# Side-chain substitutions in a minibinder against TsaE

The target was the tRNA threonylcarbamoyladenosine biosynthesis protein TsaE from Rhodospirillales.

Target sequence: MRRMMTFAAVLKSLEDTRAMGACLARCLPSGAVCLLRGDLAAGKTTLVKAVCAQYAIAPQAVTSPTYTIANWYEGDVVVCHVDFYRLESPDDLYNLDDGDWLNPDGPTFIEWPDVALNFLKGVDTLEISLGNVDGDTAARRVTVSARGESYGALFSALGALAEVRGLTVLAPGSDKGAHAPC

Starting binder sequence: MILFLIFEEVKEILRKPGKGTTLYLFINAKGISKEDIEDFYEKIRKKVEEKGFDAELRKKSENRYLIKIIL

Computed backbone of the complex, before any changes:
Amino acid sequence: MRRMMTFAAVLKSLEDTRAMGACLARCLPSGAVCLLRGDLAAGKTTLVKAVCAQYAIAPQAVTSPTYTIANWYEGDVVVCHVDFYRLESPDDLYNLDDGDWLNPDGPTFIEWPDVALNFLKGVDTLEISLGNVDGDTAARRVTVSARGESYGALFSALGALAEVRGLTVLAPGSDKGAHAPC
Amino acid sequence: MILFLIFEEVKEILRKPGKGTTLYLFINAKGISKEDIEDFYEKIRKKVEEKGFDAELRKKSENRYLIKIIL
Repeated sequence: MRRMMTFAAVLKSLEDTRAMGACLARCLPSGAVCLLRGDLAAGKTTLVKAVCAQYAIAPQAVTSPTYTIANWYEGDVVVCHVDFYRLESPDDLYNLDDGDWLNPDGPTFIEWPDVALNFLKGVDTLEISLGNVDGDTAARRVTVSARGESYGALFSALGALAEVRGLTVLAPGSDKGAHAPC
Repeated sequence: MILFLIFEEVKEILRKPGKGTTLYLFINAKGISKEDIEDFYEKIRKKVEEKGFDAELRKKSENRYLIKIIL
């Protein structure tokens, strides 16, 4: 049984989000499938922009593909950006081909991924959950989890990032009702 | 209706374009006539070229297209 790796922290600012994006860009394995969870405006697309910037992909080209479903960006690395918000059931995925929304040569970021979970059984996915912090509009709670040895370097880098930037590291399972400290 | 919304997404991308990025937009054309897809692509192409960029329509298979935009 492969070990689940986890990381949870408070990103205090957009600069912390950008730094996390740089860790992702540096450490994601080729073909990584990254599931992005969180409410509207929780920062999912902002994180994708931060990763893409490290690959010489213009941040302005990166918008959530709500209606196209999938956008592909060619920079130093090719990135596939997927948004399943408008899909109502897994049946809607049967109208797509795997090659329309999965990138074997670079990362795939999937916003609103729940409709695709059955399709992704057997794939080692990276899950990233973003949430707001009550009382602090700049802060974001982030939880990252994955199985598979290919993600080990990422989790080591996230730990180091937290120390370098002084992030508040959270215990696993503490994502319920997070509030800004007074 | 979906084509109109996709066009709005393209306009957003083109409002502050970053140079040096090539992007591909997936288009599911199920239930949309070939003529409507071609008319839609021409609107995209004209808008993209108006900004000084290039666009190309690629047919992947029946009802599946990509619009390539070189920013």

All structures and binding effects described here were predicted by computation, and none was measured.

## The first helix and first strand

The first design combined L5->H + E9->R + T21->K. Binder helix residues L5 and E9 had packed against target Y67, with E9 also hydrogen-bonding to the target backbone at T66 and Y67, while strand residue T21 had contacted target A58 and A61. The design ranked far lower than the start and had no reliable pose. Disruption around target Y67 was a plausible cause, but the three effects could not be separated.

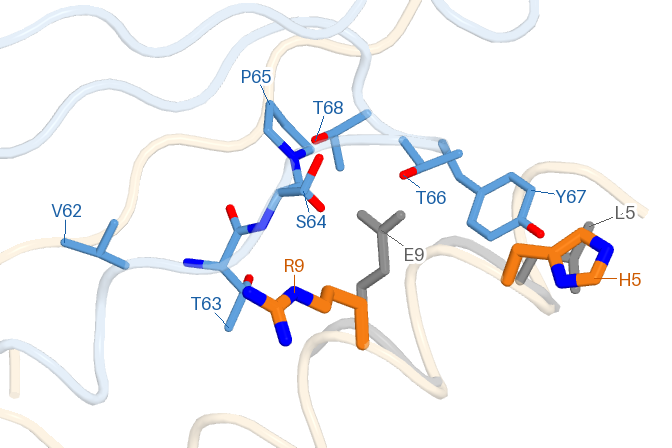
E9->R and L5->H are overlaid on the earlier pose near target T66 and Y67, with old side chains gray, new ones orange and target residues blue. In every panel, a dashed line is a polar contact in that particular model; the discussion ignores those that don't recur across predictions.

F26->K replaced a first-strand ring that had rested on target A70, L96 and D100. The substitution was predicted to be harmful, and the binder could not be placed with confidence. Despite the nearby acid, this partly nonpolar site probably suited a hydrophobic group better than a charge.

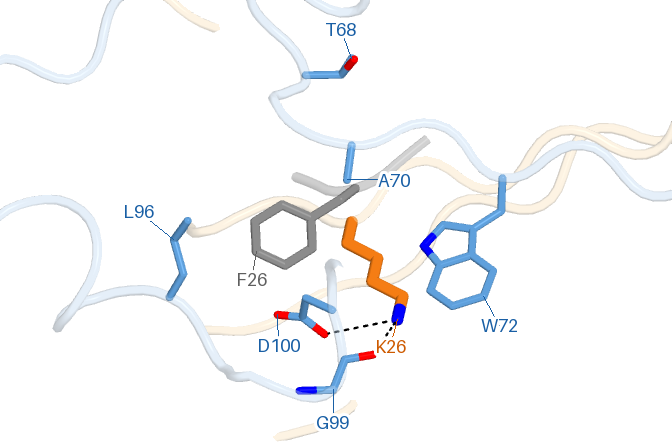
F26->K is shown with target A70, L96 and D100.

Y24->D changed a residue on the same strand that had paired with the backbone of target W72, packed against W72 and E74, and hydrogen-bonded to E74. It was expected to hurt severely, and no dependable pose emerged. Aspartate was probably too short to cover the tryptophan and likely repelled the glutamate.

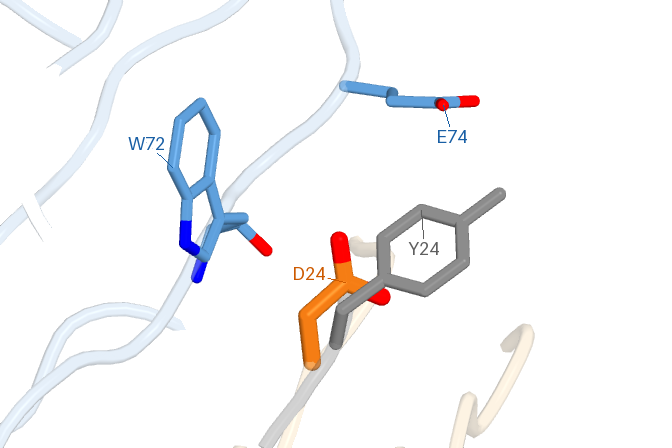
Y24->D is overlaid on the earlier pose beside target W72 and E74.

I6->N + Y24->H + K30->Q altered the helix contact with target Y67 and T68, the strand contact with target W72 and E74, and a loop hydrogen bond to target N95. This design ranked lower, with an uncertain pose. Poorer packing by the polar replacements at binder positions 6 and 24 may have contributed.

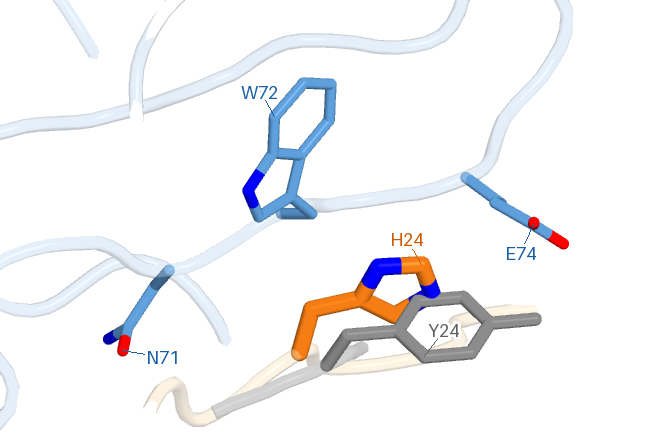
Y24->H is overlaid on the earlier pose near target N71, W72 and E74.

I6->H changed only the helix residue lying against target Y67 and T68. The predicted harm was large, and the pose was unreliable. A flat, polar imidazole probably fitted poorly into the space the branched hydrocarbon had filled.

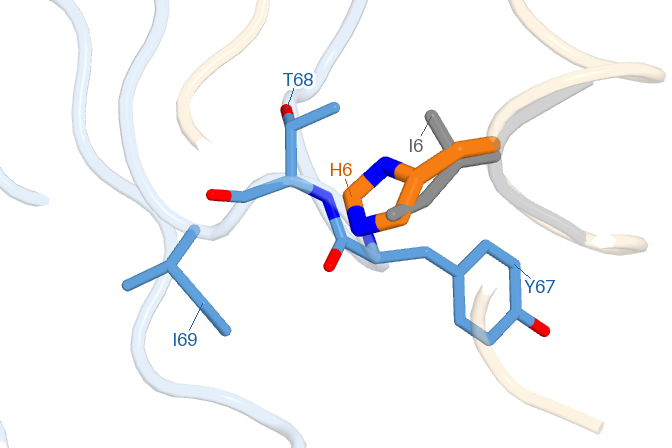
I6->H is overlaid on the earlier pose beside target Y67, T68 and I69.

## The loop and third strand

K16->A shortened a binder loop residue that had leaned on target Q60. It ranked lower and gave no trustworthy pose. The long lysine side chain may have steadied this edge of the interface, although one contact hardly explained so broad an effect.

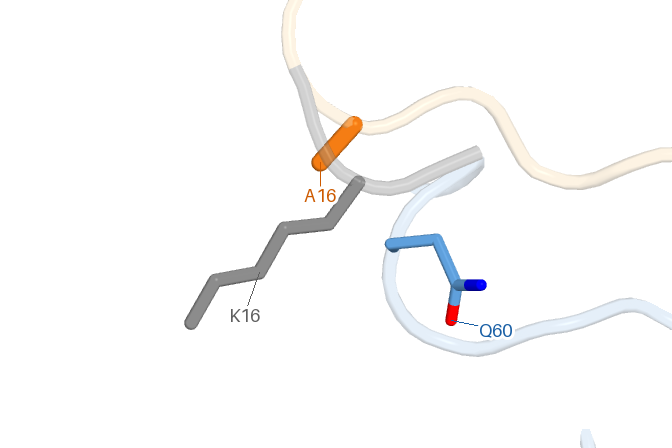
K16->A is shown beside target Q60.

L66->Y altered a third-strand residue with no persistent target contact. The substitution was expected to help, and this design became the current lead. The tyrosine hydrogen-bonded to target D100, suggesting that a larger aromatic side chain could reach surface that leucine had left unused.

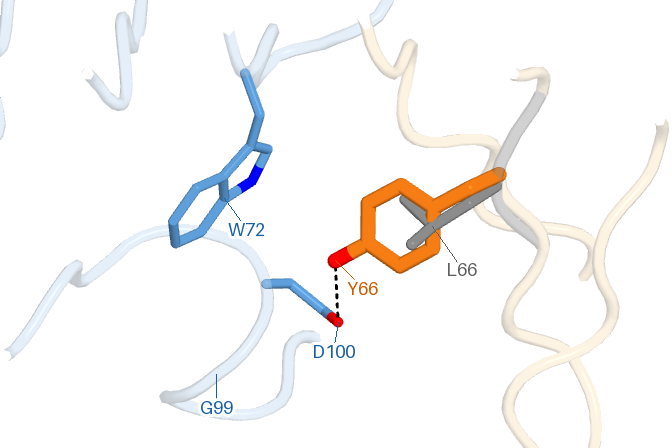
L66->Y is shown with target W72, G99 and D100.

## Contacts around target Y67 and A70

L5->G + I6->S + E9->R replaced three helix residues that had packed around target Y67 in the starting design. The combination ranked far below the current lead, and its placement was unresolved. Glycine and serine offered little nonpolar surface to the ring, and glycine may also have destabilized the helix.

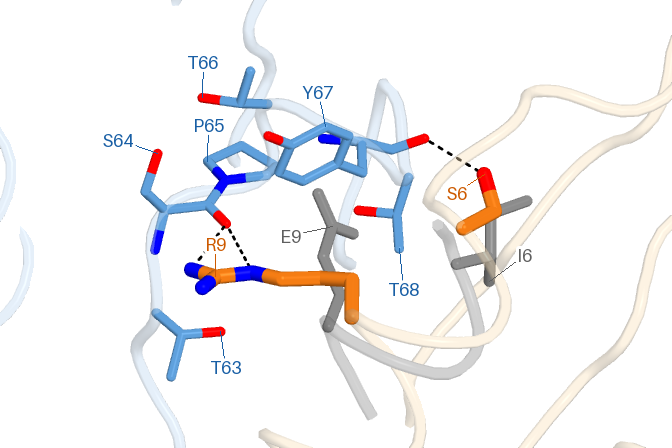
E9->R and I6->S are shown near target T66, Y67 and T68.

In E9->Q + E12->D + R64->W, binder E9 had bonded to the target backbone at T66 and Y67, and its helix neighbor E12 had lacked a lasting contact. Third-strand R64 had formed salt bridges with target D97 and D100. Together the substitutions were predicted to be harmful.

Binder Q9 bonded to the target backbone at S64 and Y67, D12 remained uninvolved, and W64 packed against target D92 and N95. Binder I2 gained target R86, L25 moved from target N71 to T68, and T21 lost its contacts. Removing a positive charge from the acidic patch was a likely cost, though it was not isolated.

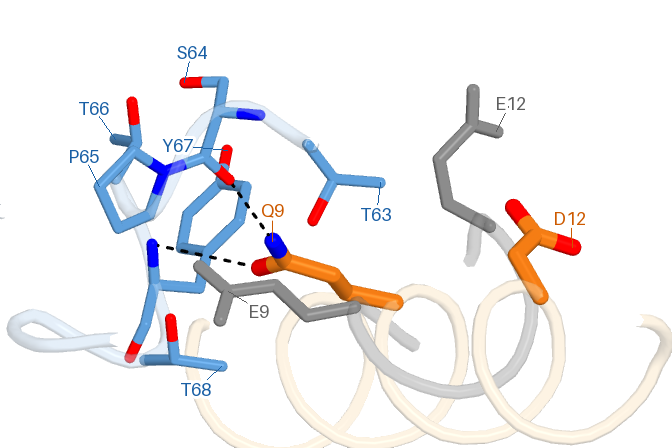
E9->Q and E12->D are shown near target S64, T66 and Y67.

L5->E + I6->S changed two helix residues that had covered target Y67, with I6 also touching target T68. The pair was expected to hurt greatly and yielded no credible pose. A charge and a small hydroxyl group were presumably poor partners for the aromatic ring.

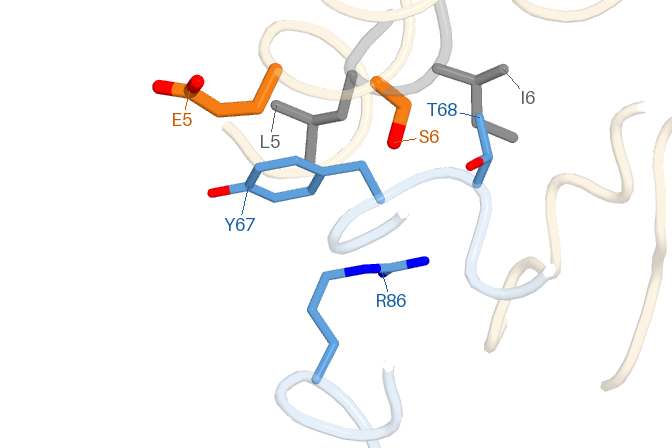
I6->S and L5->E are shown with target Y67, T68 and R86.

E9->Q + F26->L changed the helix residue bonded to the target backbone at T66 and Y67, and the strand residue resting on target A70, L96 and D100. This design ranked higher and became the current lead, retaining Y66.

Binder Q9 bonded to the backbone of target S64 and still packed against Y67. Binder L26 gave up target L96 but added packing and backbone pairing with target I69, which binder N28 also reached, while binder R64 stopped packing against target D97. The smaller hydrophobic residue may have let the strands pair more fully, but neither substitution could be credited alone.

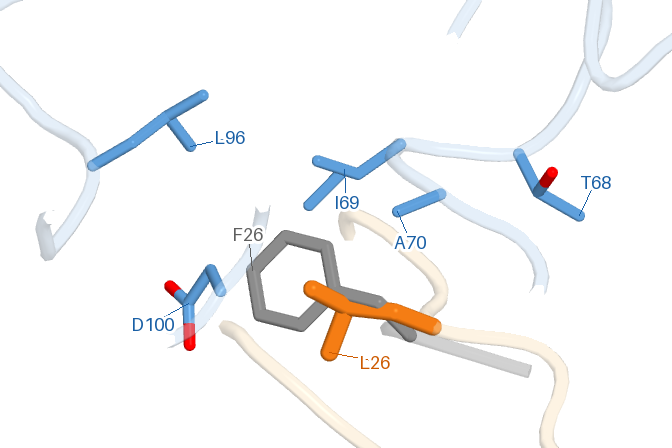
F26->L is shown with target I69, A70, L96 and D100.

I2->G removed an N-terminal side chain that had packed against target Y67 and R86. It was predicted to be harmful. Glycine kept no steady contact, and binder Q9, I13 and L23 lost interactions with target S64, T63 and Y73, respectively. The isoleucine had probably helped seat the helix.

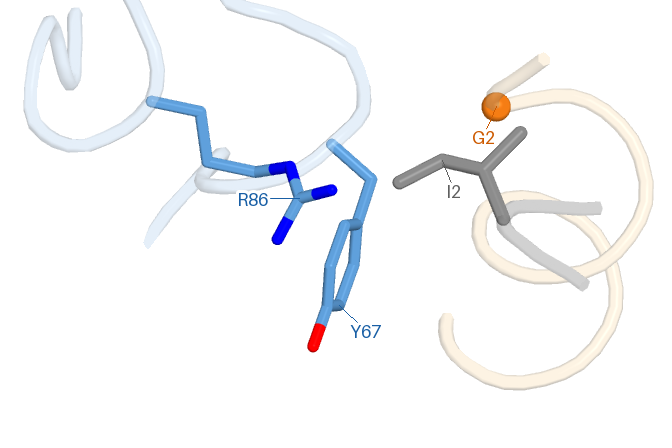
I2->G is shown beside target Y67 and R86.

I13->K + L26->M + I27->R replaced a helix residue packed against target A61 and T63, the strand residue paired with target I69 and A70, and a neighbor that had only grazed target T68 and I69. The design ranked much lower. In an altered pose, binder K13 made only glancing contacts, M26 had no stable partner, and R27 formed salt bridges with target E88 and D92. These apparently did not compensate for the lost packing and strand pairing.

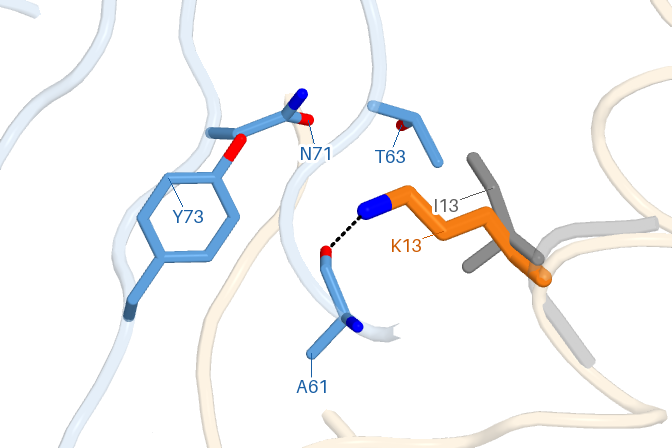
I13->K is shown near target A61, T63, N71 and Y73, with the old binder overlaid on the new pose.

## The sheet face near target W72

In Y24->F + K60->R + Y66->W, binder Y24 had contacted target W72 and E74, and second-strand K60 had formed a salt bridge with target D100. Binder Y66 by then only brushed target W72, G99 and D100. The combination was predicted to be helpful and became the current lead.

Binder F24 kept its packing and backbone pairing without the side-chain hydrogen bond to target E74. Binder R60 bridged both target D97 and D100, and W66 packed against target W72. Broader charge pairing and added aromatic contact were both plausible contributors.

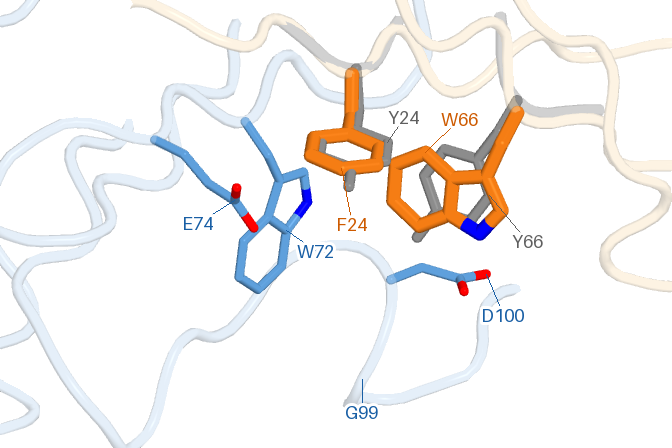
Y24->F and Y66->W are shown with target W72, E74 and D100.

W66->Y reversed only the substitution that had placed an indole against target W72. It ranked lower. Tyrosine still touched that residue and hydrogen-bonded to target D100, and binder G18 gained a bond to target Q60. However, binder I13 lost target T63, and binder L26 lost its packing and pairing with target I69. The larger ring appeared to support the overall fit better than the hydrogen bond did.

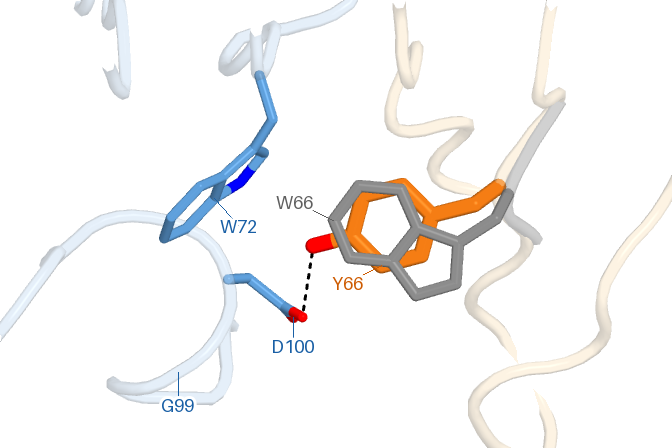
W66->Y is shown with target W72, G99 and D100.

I27->L changed a first-strand residue with marginal contact to target T68 and I69. The swap was expected to hurt. Leucine's contacts were equally faint and did not explain the result, though isoleucine's greater preference for strands may have mattered.

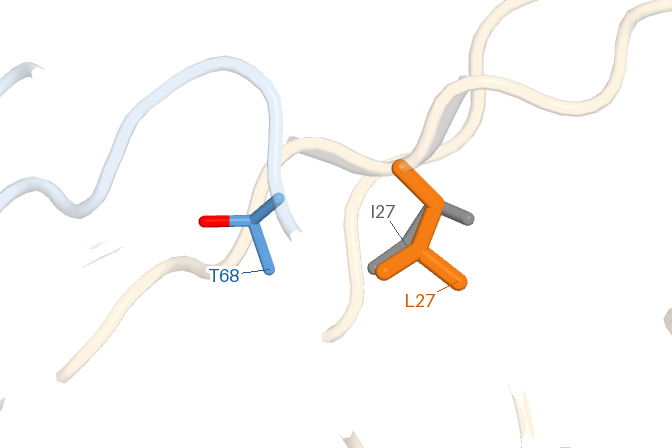
I27->L is shown beside target T68.

F24->R replaced the ring packed against target W72 and E74. It was predicted to be harmless but offered no clear gain, so the current lead stayed. Arginine kept the backbone pairing and packing with target W72 and formed a salt bridge with target E74, against which binder T22 also packed. Its long chain and favorable charge probably made up for the missing ring.

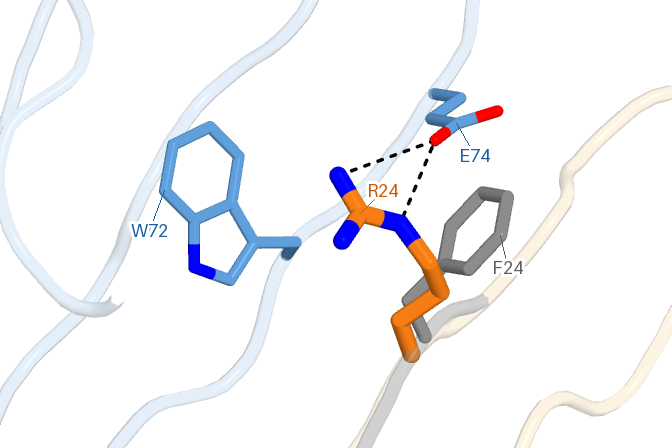
F24->R is shown with target W72 and E74.

## The resulting interface

The best design carried E9->Q + Y24->F + F26->L + K60->R + L66->W relative to the start. It ranked far higher, and its predicted interface was confident.

Final binder sequence: MILFLIFEQVKEILRKPGKGTTLFLLINAKGISKEDIEDFYEKIRKKVEEKGFDAELRKRSENRYWIKIIL

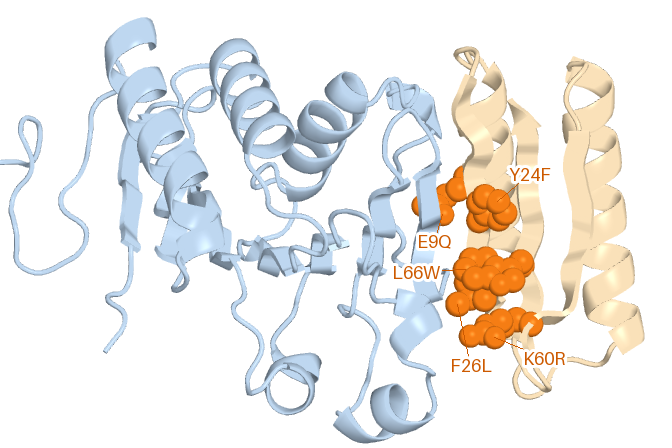
The whole final complex shows the target in pale blue, the binder in pale orange and the side chains that differ from the start as orange spheres.

The predictions favored a binder whose first strand paired with the target backbone from I69 to E74, beside a hydrophobic cluster of binder I2, L5 and I6 around target Y67. Binder Q9 bonded to the nearby target backbone, I13 covered target A61 and T63, and position 16 preferred lysine to alanine near target Q60.

On the binder's sheet, the models favored phenylalanine or arginine at 24, a hydrophobic residue such as leucine at 26, isoleucine at 27, and tryptophan at 66 against target W72. Arginines at binder positions 60 and 64 complemented target D97 and D100, though neither was tested alone. The predictions argued against small or polar replacements in the hydrophobic cluster, lysine at binder position 26, and a short acidic side chain facing target E74.